# Antibody Fv variants against SUFU

The target is Suppressor of fused (SUFU): MSTPESATVAFPHNWTADLLKTLPMIAPARQFTYPRQIAGEEDTLARGALLLMVRPPAGGSFLATCALGFTDPSVPSGLFPCPNPDELCAVAGGYAYIIDTLQPERSTHIPLKPVVEVLPVPSHHLLVFTGFHTIYAWGANGQAWHTQRLSWEGIRITGIEGDALHGTGWNMLTDQDVPFTVDLRNGQHQGGGFS

The starting Fv, numbered sequentially along its heavy (H:) and light (L:) chains, is: VH: QVQLVQSGAEVKKPGASVKVSCKASGYTSDSYYIHWVRQAPGQGLEWMGYIDVTNDNTKYNEKFRGKATMTSDTSASTAYMELSSLRSDDTAVYYCARSGVPTNPMYYWGQGTTVTVSS VL: DIVMTQSPSTLSASVGDRVTITCKASQDIDDSLAWYQQKPGKAPKLLISDANVLISGVPSRFSGSGSGTEFTLTISSLQPDDFATYFCQQLKQSPGTFGQGTKLEIK

Predicted structure:
């Protein structure tokens, strides 16, 4: 995780949050689990969880328990502000949850399993998620776009120029990292490694 | 074409060590993981661990921690796996295999290296 | 460790048969499952990733299905080249464990 001074604040946000190593000794009155626990279904917490104490501007603090997707250290965990200042993005072992901090029962699971990188793009008001195969963008009002497949496995973002997001996708048949561009306004791409 | 070419078969006595090499040839991407997989005679496949060839970070199956040591030489495009304190039950075929990320399957496999441990 | 259990251990079938091999995980692995084919004396070959994604160059008679804890590999019409041992592997949690294998033999 980055420190506050080493990270550029990408989006203003109305909440604060702390990652916890262990459960609080005194159970908080407000607690939420992501995804929501449903009786009779498999225990999504079997691989552990990322624990957050979230402090929204109103409605009181709550404990967020975010189920880990993967346990391998090559996938990220962390916290990110969102274009919507009342939303928090929690990444737990590559599973990314968008939490409405004012109504924490509302959440969205980003449909990348795993998310391997999170990139704020303030110029376009997007939080951009990179998976193994595609790129997904979250705006102030929800999903902005989701690309077609860009890679057989693995995506690297190389930069942003104007409305173009540049990166490379891997072509399994040639074993080459092949350049692509994605239009940040709509998610349309050119190039890439998937053929 | 991408190929993983492993070193040749080895016959060793108990207590010795062996170092198996796995050379990547053909054009390759900037980043990948080399996994090592064991197959004892007549048995299934066992994942032993991986090495990230860009930074030498490793992950071991705990069953093989202390037995296997994984290294790489990026300038030679070669990964190595060394087995120490060999015993007869270390007799197996050892494969190297490649993935782009460790949570995805192995797209390319070496031909296997037979290690025989006998007194 | 997540235990992967394949069934059957051995399957006898004829050319043209439809066959199904199953793999059961001891814990939920979502769709983080791969299928491999291995012929005698050869390295495994990846057939399917992410439970149901067919790898380029693998014949369309191969298909995968399932999520959670139960998965199947189906070969819709066996060809002579398909007689081999098949392994599943879970990739959700380290160590990435394999099933014990299913040997597909000519009847």
């Amino acid at each position: 995780m980055s420190t506050p001074e080493s990270a550029t604040v990408a989006f203003p946000h109305n909440w604060t949050a702390d990652l916890l190593k262990t459960l609080p000794m005194i159970a908080p009155a407000r607690q939420f689990t992501y995804p929501r626990q449903i009786a009779g279904e498999e225990d999504t917490l079997a691989r552990g969880a990322l624990l957050l104490m979230v402090r929204p501007p109103a409605g009181g603090s709550f404990l967020a328990t975010c189920a880990l997707g993967f346990t391998d250290p090559s996938v990220p965990s962390g916290l990110f502000p969102c274009p919507n200042p009342d939303e928090l993005c929690a990444v737990a072992g590559g599973y990314a949850y968008i939490i409405d901090t004012l109504q924490p029962e509302r959440s969205t699971h980003i449909p990348l399993k795993p998310v391997v990188e999170v990139l704020p793009v303030p110029s376009h008001h997007l939080l951009v998620f990179t998976g193994f195969h595609t790129i997904y963008a979250w705006g102030a009002n929800g999903q902005a776009w989701h690309t077609q497949r860009l890679s057989w496995e693995g995506i690297r973002i190389t930069g942003i120029e104007g409305d173009a997001l540049h990166g490379t996708g891997w072509n399994m048949l040639t074993d080459q990292d092949v350049p692509f561009t994605v239009d940040l306004r709509n998610g349309q791409h050119q190039g890439g490694g998937f053929s | 074409q991408v190929q993983l070419v492993q070193s040749g078969a080895e016959v060793k006595k108990p207590g010795a060590s062996v170092k198996v090499s796995c050379k990547a040839s053909g054009y390759t991407s900037d980043s990948y993981y080399i996994h090592w997989v064991r197959q004892a005679p007549g048995q299934g496949l066992e994942w032993m661990g991986y090495i990230d060839v860009t930074n030498d970070n490793t992950k071991y199956n705990e069953k093989f921690r202390g037995k296997a040591t994984m290294t790489s030489d990026t300038s030679a495009s070669t990964a190595y796996m060394e087995l120490s304190s060999l015993r007869s039950d270390d007799t197996a075929v050892y494969y190297c295999a490649r993935s782009g990320v460790p949570t995805n399957p192995m797209y390319y496999w070496g031909q296997g290296t037979t290690v025989t441990v006998s007194s | 460790d997540i235990v992967m259990t394949q069934s059957p251990s051995t399957l006898s079938a004829s050319v043209g048969d439809r066959v199904t091999i199953t793999c059961k995980a001891s814990q939920d692995i979502d769709d983080s499952l791969a299928w491999y084919q291995q012929k005698p004396g050869k390295a495994p070959k990846l057939l399917i990733s992410d439970a149901n994604v067919l790898i380029s160059g693998v014949p369309s008679r191969f298909s995968g299905s399932g999520s959670g804890t139960e998965f199947t590999l189906t070969i819709s019409s066996l060809q002579p080249d398909d007689f081999a041992t098949y392994f599943c592997q879970q990739l959700k949690q380290s160590p990435g464990t394999f099933g014990q294998g299913t040997k597909l033999e000519i009847k």

All structures and binding outcomes here are computed predictions, with no measurements behind them.

Round 1. The replacements H:Thr28→Ser in CDR-H1 and H:Tyr50→His in CDR-H2 are predicted to weaken binding to the target. In the starting design, the H:Thr28 backbone hydrogen-bonds to SUFU Asp175, while H:Tyr50 lies against SUFU Asp72 and hydrogen-bonds to it. The shorter histidine may not reach that carboxylate, but the variant cannot be placed reliably on the target, so the cause is uncertain. The starting design remains the running best.

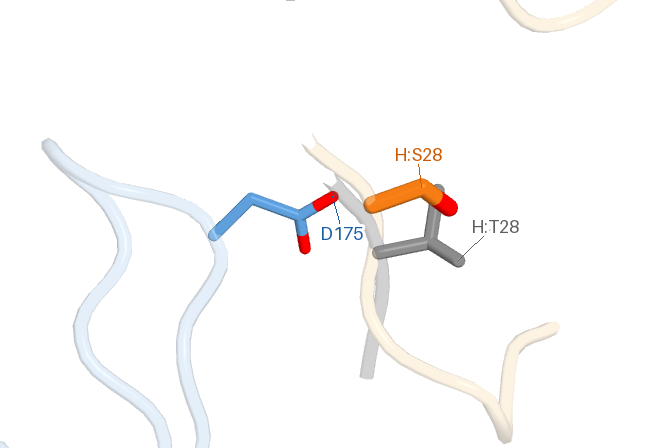
H:Thr28→Ser beside SUFU Asp175, with the old side chain in gray, the new one in orange and the target in blue. The close-ups each come from a single predicted structure, whose polar contacts are dashed; the discussion ignores those that don't recur across predictions.

Round 2. Against the running best, L:Val53→Thr in CDR-L2 with L:Gln93→Asn in CDR-L3 likely wins on binding by a wide margin. L:Asn93 keeps the glutamine's contact with SUFU Arg47 and adds a hydrogen bond to it, suggesting a better-placed amide. L:Thr53, like the valine, only grazes SUFU Arg149, and H:Asn104 loses its hydrogen bond to SUFU Glu153. The gain cannot be assigned to either replacement alone, and both are carried forward.

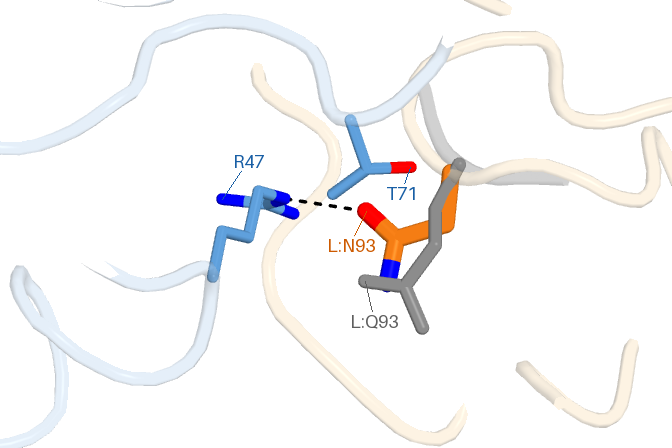
L:Gln93→Asn with SUFU Arg47 and Thr71.

Round 3. Swapped into the running best, L:Lys92→Phe and L:Ser94→Tyr in CDR-L3 impair predicted binding. The phenylalanine rests against SUFU Arg47, Gly69, Phe70 and Tyr95 but cannot supply the lysine's hydrogen bond to that tyrosine. L:Tyr94 trades a backbone hydrogen bond with SUFU Thr71 for packing and a hydrogen bond at Asp72. H:Tyr50 and H:Pro102 stop packing against that aspartate, perhaps because the new ring competes for it. Neither replacement is kept.

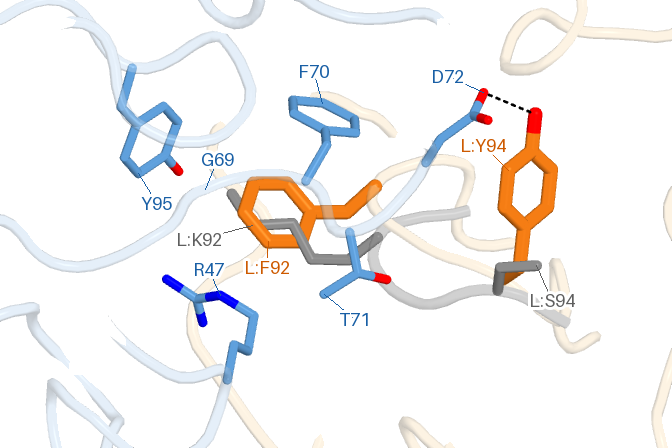
L:Lys92→Phe and L:Ser94→Tyr with SUFU Arg47, Gly69, Phe70, Thr71, Asp72 and Tyr95.

Round 4. For the binder carrying H:Asn104→Gly in CDR-H3, the modelled association is favored over the running best. The asparagine sits against SUFU Phe132 and Glu153, whereas the glycine hardly reaches Glu153, and the H:Val101 backbone loses its hydrogen bond there. Backbone hydrogen bonds appear from H:Ser29 to SUFU Asp175 and from L:Asp28 to SUFU Glu42. The local contacts do not explain the gain, although glycine may let the loop adopt a less strained shape. The replacement is kept.

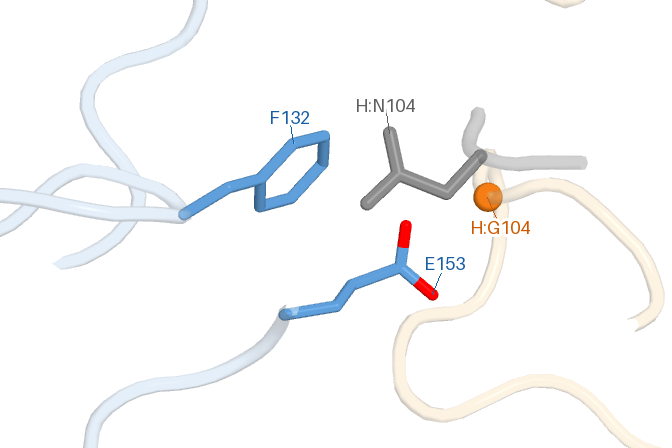
H:Asn104→Gly with SUFU Phe132 and Glu153.

Round 5. H:Tyr27→Arg in CDR-H1 and H:Gly100→Phe in CDR-H3 are together expected to raise affinity. Arginine, like tyrosine, only skims SUFU Thr174, Asp175 and Gln176. H:Phe100 exchanges the glycine's backbone hydrogen bond to SUFU Glu153 for packing against Glu153 and Trp170, plausibly covering surface that glycine leaves open. H:Tyr107 also gains a hydrogen bond to that glutamate. Both replacements enter the running best, with their separate shares unresolved.

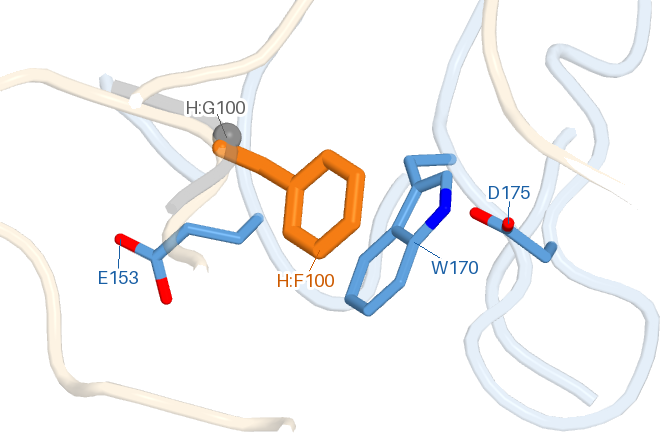
H:Gly100→Phe with SUFU Glu153, Trp170 and Asp175.

Round 6. The replacements L:Asp30→Met in CDR-L1 and L:Thr53→Phe in CDR-L2 are predicted to weaken binding greatly. Methionine still touches SUFU Tyr95 and Lys113 but forfeits the aspartate's hydrogen bond to the former and salt bridge to the latter. L:Thr53, which by now hydrogen-bonds to SUFU Arg149, gives way to a ring lying against Arg149, Trp152 and Phe194, and L:Asp50 loses its salt bridge to the same arginine. Nonpolar contact seems a poor substitute for polar partners at these basic residues. The pair is dropped.

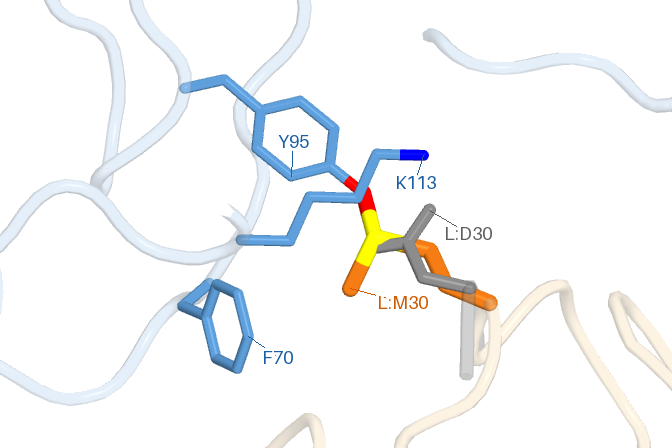
L:Asp30→Met with SUFU Phe70, Tyr95 and Lys113.

Round 7. Against the running best, H:Pro102→Leu in CDR-H3 with L:Asn93→Gln in CDR-L3 likely loses on binding. L:Asn93 at this stage hydrogen-bonds to the backbone and side chain of SUFU Thr71, while glutamine, with its amide a carbon farther out, makes only glancing contact. Leucine lies against SUFU Asp72 where proline meets Ser74, and H:Tyr50 loses its hydrogen bond to the aspartate. Either change could account for the loss, and neither is retained.

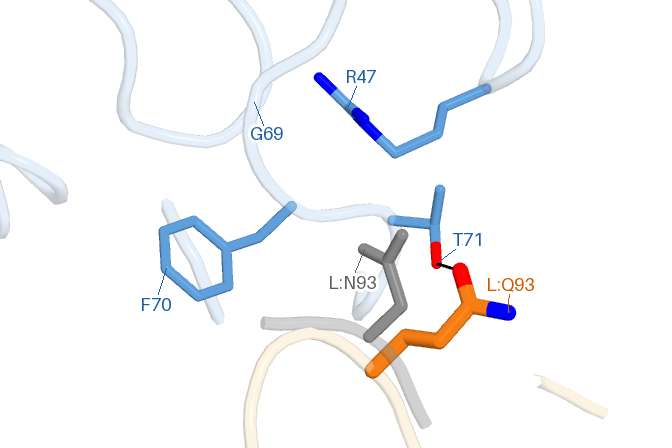
L:Asn93→Gln with SUFU Arg47, Gly69, Phe70 and Thr71.

Round 8. Swapped into the current running best, L:Lys92→Phe and L:Ser94→Tyr, the pair from round 3, sharply impair computed binding. The lysine fits against SUFU Gly69, Phe70 and Tyr95 and hydrogen-bonds to the last, but this time the phenylalanine scarcely engages the patch. L:Tyr94 again bonds to SUFU Asp72, while H:Tyr50 loses its own bond there, so the new interaction appears merely to displace an existing one. The running best stands.

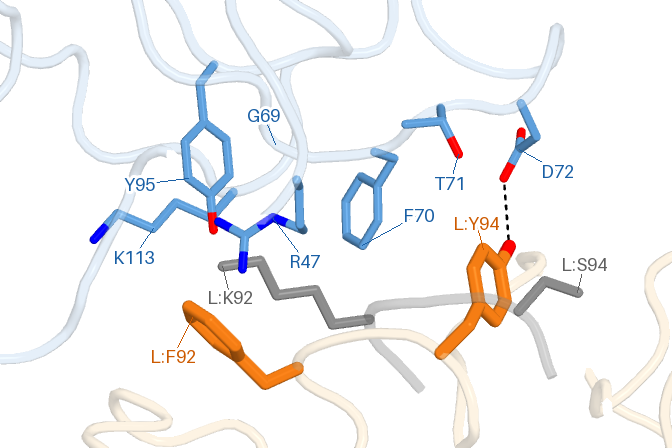
L:Lys92→Phe and L:Ser94→Tyr among SUFU residues including Gly69, Phe70, Asp72 and Tyr95.

Round 9. For the binder carrying H:Arg27→Tyr and H:Pro102→Leu, the predicted association is disfavored relative to the running best. H:Tyr27 stays marginal to the interface, and leucine touches SUFU Ser74 as proline does, so the direct contacts explain little. Elsewhere, hydrogen bonds from H:Ser29 to SUFU Asp175 and from H:Tyr50 to SUFU Asp72 disappear. The latter is lost in both leucine variants, suggesting that the rigid proline helps organize this region. Both replacements are discarded.

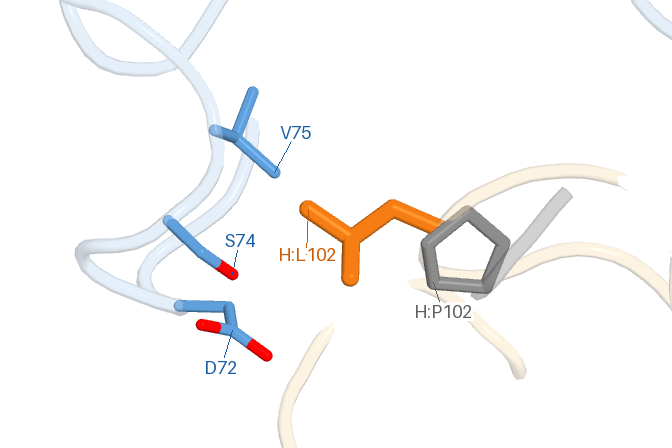
H:Pro102→Leu with SUFU Asp72, Ser74 and Val75.

Round 10. H:Arg27→Tyr and L:Asn93→Gln are together expected to lower affinity. The tyrosine makes fuller contact with SUFU Asp175 than the arginine does. Glutamine still touches SUFU Thr71 but lacks the asparagine's hydrogen bonds, and the salt bridge from L:Asp50 to SUFU Arg149 is lost. As in round 7, the longer amide seems poorly matched to this target loop, though it is not tested alone. The running best is unchanged.

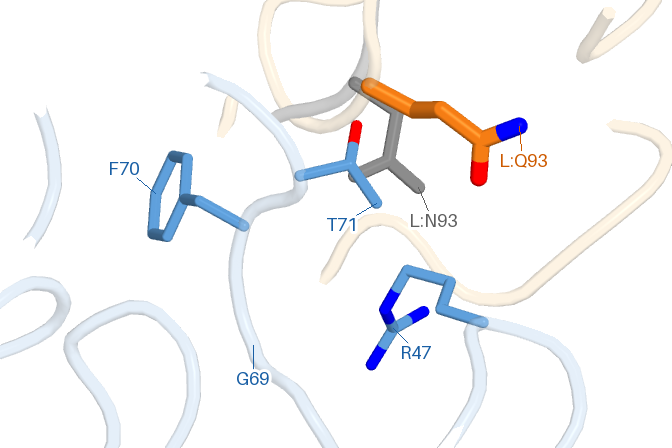
L:Asn93→Gln beside SUFU Arg47, Gly69, Phe70 and Thr71.

Round 11. The replacement L:Thr53→Ala in CDR-L2 is predicted to weaken binding. Threonine hydrogen-bonds to SUFU Arg149, whereas alanine has no hydroxyl and makes no lasting contact with the target. Some distant contacts also shift, but the simplest inference is that a small polar side chain able to accept a bond from the arginine is useful here. Threonine stays.

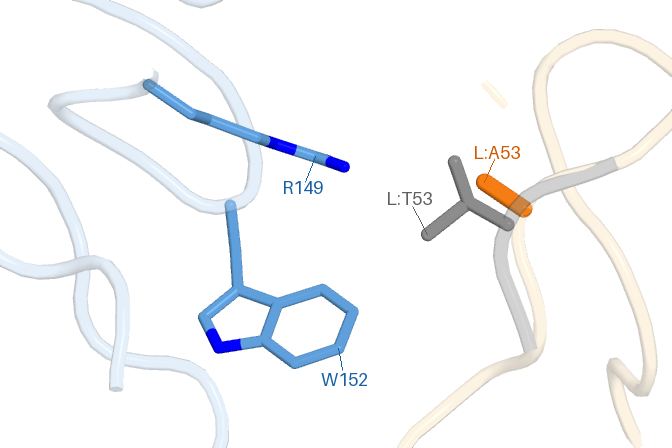
L:Thr53→Ala with SUFU Arg149 and Trp152.

Round 12. Swapped into the running best, H:Phe100→Lys and H:Thr103→Leu in CDR-H3 boost predicted binding. Lysine preserves the packing against SUFU Glu153 and Trp170 and adds a salt bridge to Asp177, as suits a long aliphatic chain with a charged tip. Threonine contacts SUFU Asp72, while the larger, nonpolar leucine also reaches the rings of Phe70 and Phe132. Either could contribute, and both are carried forward.

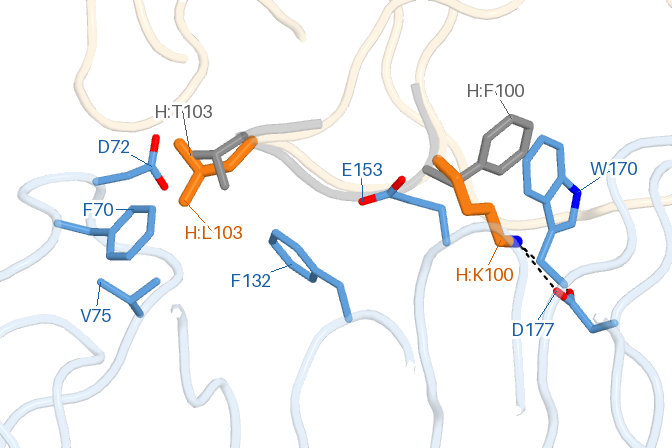
H:Phe100→Lys and H:Thr103→Leu with SUFU Phe70, Asp72, Phe132, Glu153, Trp170 and Asp177.

Round 13. For the binder carrying H:Arg27→Tyr in CDR-H1 and H:Met106→Tyr in CDR-H3, the modelled association is on par with the running best. H:Tyr27 settles against SUFU Asp175 and Gln176, where arginine only brushes the aspartate, yet the added contact brings no evident benefit. Neither H:Met106 nor its replacement engages the target consistently. The pair is not adopted.

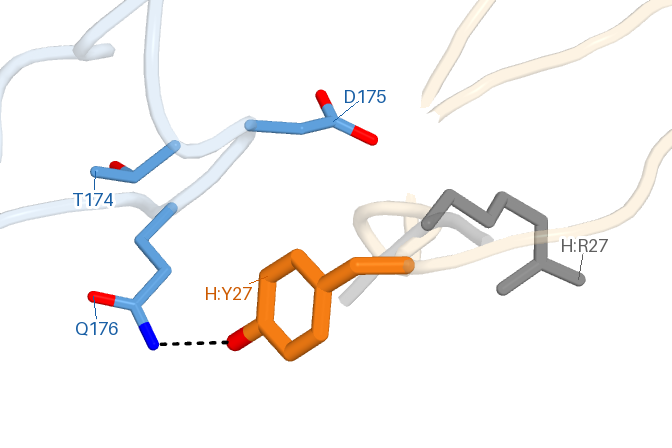
H:Arg27→Tyr with SUFU Thr174, Asp175 and Gln176.

Round 14. H:Arg27→Tyr alone is expected to leave affinity essentially intact. Both side chains make only faint contact with SUFU Asp175, consistent with a tolerant position at the rim. This points to H:Gly100→Phe as the likelier source of the gain in round 5, and to H:Pro102→Leu and L:Asn93→Gln for the losses in rounds 9 and 10, although the backgrounds differ. Arginine remains in the running best.

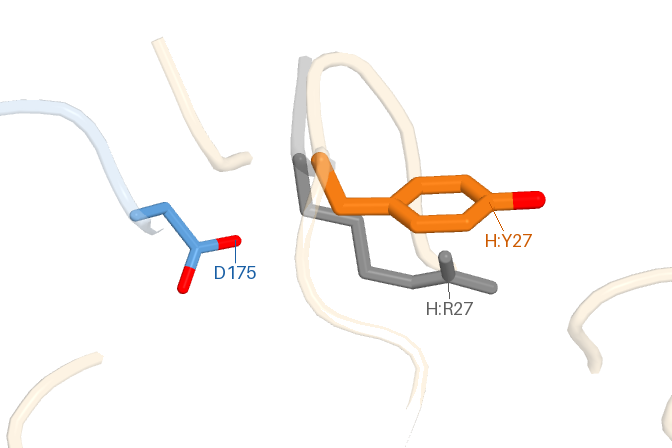
H:Arg27→Tyr beside SUFU Asp175.

Round 15. The replacement L:Lys92→Leu in CDR-L3 is predicted to weaken binding. Leucine removes a positive charge near SUFU Arg47 and lies against Arg47, Gly69 and Phe70, but gives up the packing and hydrogen bond at Tyr95. H:Leu103 also comes away from SUFU Phe70, Asp72 and Phe132. Taken with the phenylalanine variants, this suggests that the lysine's polar tip is worth more than any repulsion it incurs. Lysine is retained.

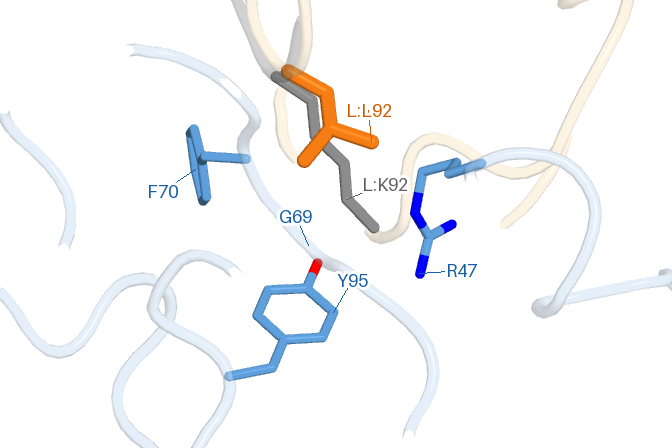
L:Lys92→Leu with SUFU Arg47, Gly69, Phe70 and Tyr95.

Round 16. Against the running best, H:Ser29→Lys in CDR-H1 with H:Tyr107→Asp in CDR-H3 likely loses heavily on binding. The serine shares a backbone hydrogen bond with SUFU Asp175, and the tyrosine spans SUFU Glu153, Trp170 and Met172 while hydrogen-bonding to the glutamate. Neither new residue holds a contact, the binder shifts on the target, and H:Lys100 and H:Leu103 lose packing. An acid in place of a ring next to a glutamate is a plausible cause, but the effects are not separated. Both replacements are dropped.

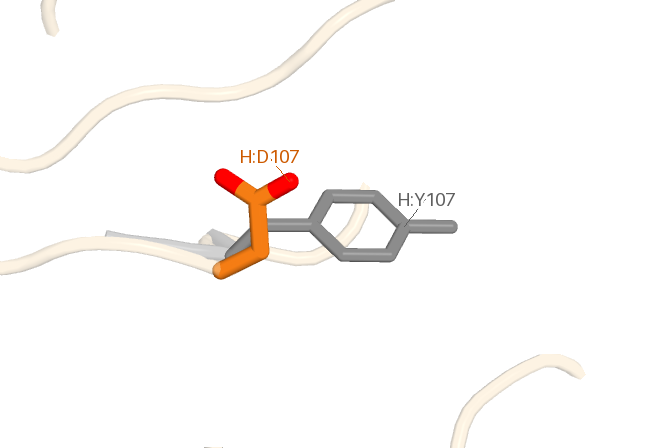
H:Tyr107→Asp, with the old binder laid onto the new pose and no SUFU residue near enough to be drawn.

Round 17. Swapped into the running best, L:Asp28→Glu in CDR-L1 and L:Asn93→Phe in CDR-L3 do not appreciably alter predicted binding. Glutamate loses the aspartate's contact with SUFU Ile38 and only grazes Tyr95. Phenylalanine exchanges the asparagine's hydrogen bonds to SUFU Thr71 for packing against Arg47 and Thr71. The backbones of L:Lys92 and L:Ser94 now bond to that threonine, which may compensate. The running best is kept.

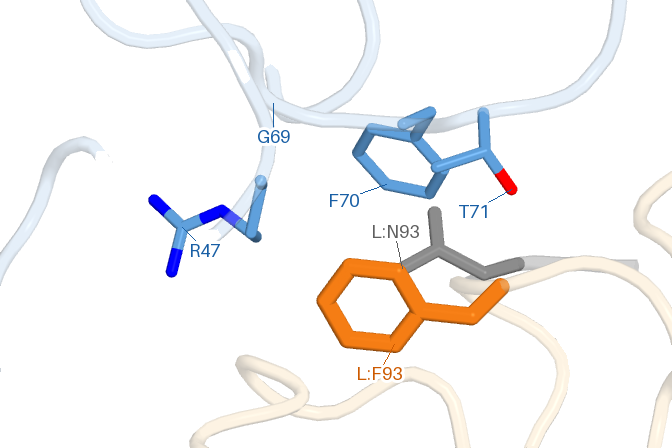
L:Asn93→Phe with SUFU Arg47, Gly69, Phe70 and Thr71.

The best design overall is the one from round 12: VH: QVQLVQSGAEVKKPGASVKVSCKASGRTSDSYYIHWVRQAPGQGLEWMGYIDVTNDNTKYNEKFRGKATMTSDTSASTAYMELSSLRSDDTAVYYCARSKVPLGPMYYWGQGTTVTVSS VL: DIVMTQSPSTLSASVGDRVTITCKASQDIDDSLAWYQQKPGKAPKLLISDANTLISGVPSRFSGSGSGTEFTLTISSLQPDDFATYFCQQLKNSPGTFGQGTKLEIK

It differs from the start by H:Tyr27→Arg, H:Gly100→Lys, H:Thr103→Leu, H:Asn104→Gly, L:Val53→Thr and L:Gln93→Asn. It is predicted to bind far better than the start, and its interface is modelled with confidence.

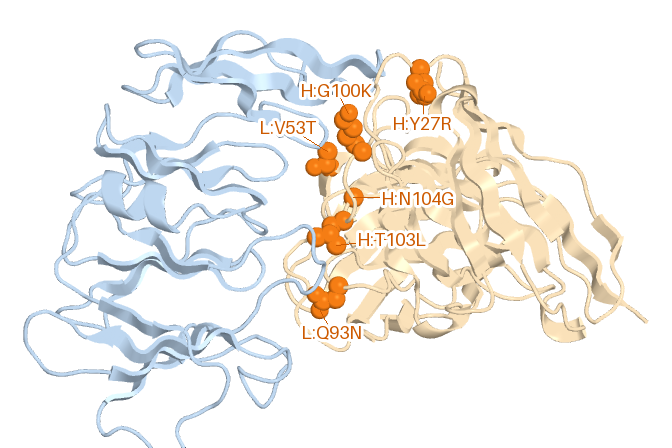
The whole final complex, with SUFU in pale blue, the binder in pale orange and the side chains that differ from the start as orange spheres.

In the heavy chain, the predictions favor a CDR-H3 that covers SUFU's aromatic residues while pairing with the nearby acids. H:Tyr107 and the long, basic H:Lys100 lie over SUFU Glu153 and Trp170, with the lysine reaching Asp177, and the nonpolar H:Leu103 meets SUFU Phe70 and Phe132. H:Pro102 and H:Gly104 are preferred, possibly for loop shape. Around this core, H:Thr28, H:Ser29 and H:Arg98 hold SUFU Asp175, and H:Tyr50 hydrogen-bonds to SUFU Asp72.

In the light chain, the predictions favor polar partners: acidic L:Asp30 for SUFU Lys113 and Tyr95, L:Lys92 for the same tyrosine, and L:Asp50 and L:Thr53 for SUFU Arg149. At SUFU Thr71, L:Asn93 fares better than glutamine, although phenylalanine is tolerated alongside L:Glu28. The predictions disfavor variants that put nonpolar side chains in place of L:Asp30, L:Thr53 or L:Lys92. On the evidence of paired replacements only, they also argue against histidine for H:Tyr50, tyrosine for L:Ser94, lysine for H:Ser29 and aspartate for H:Tyr107.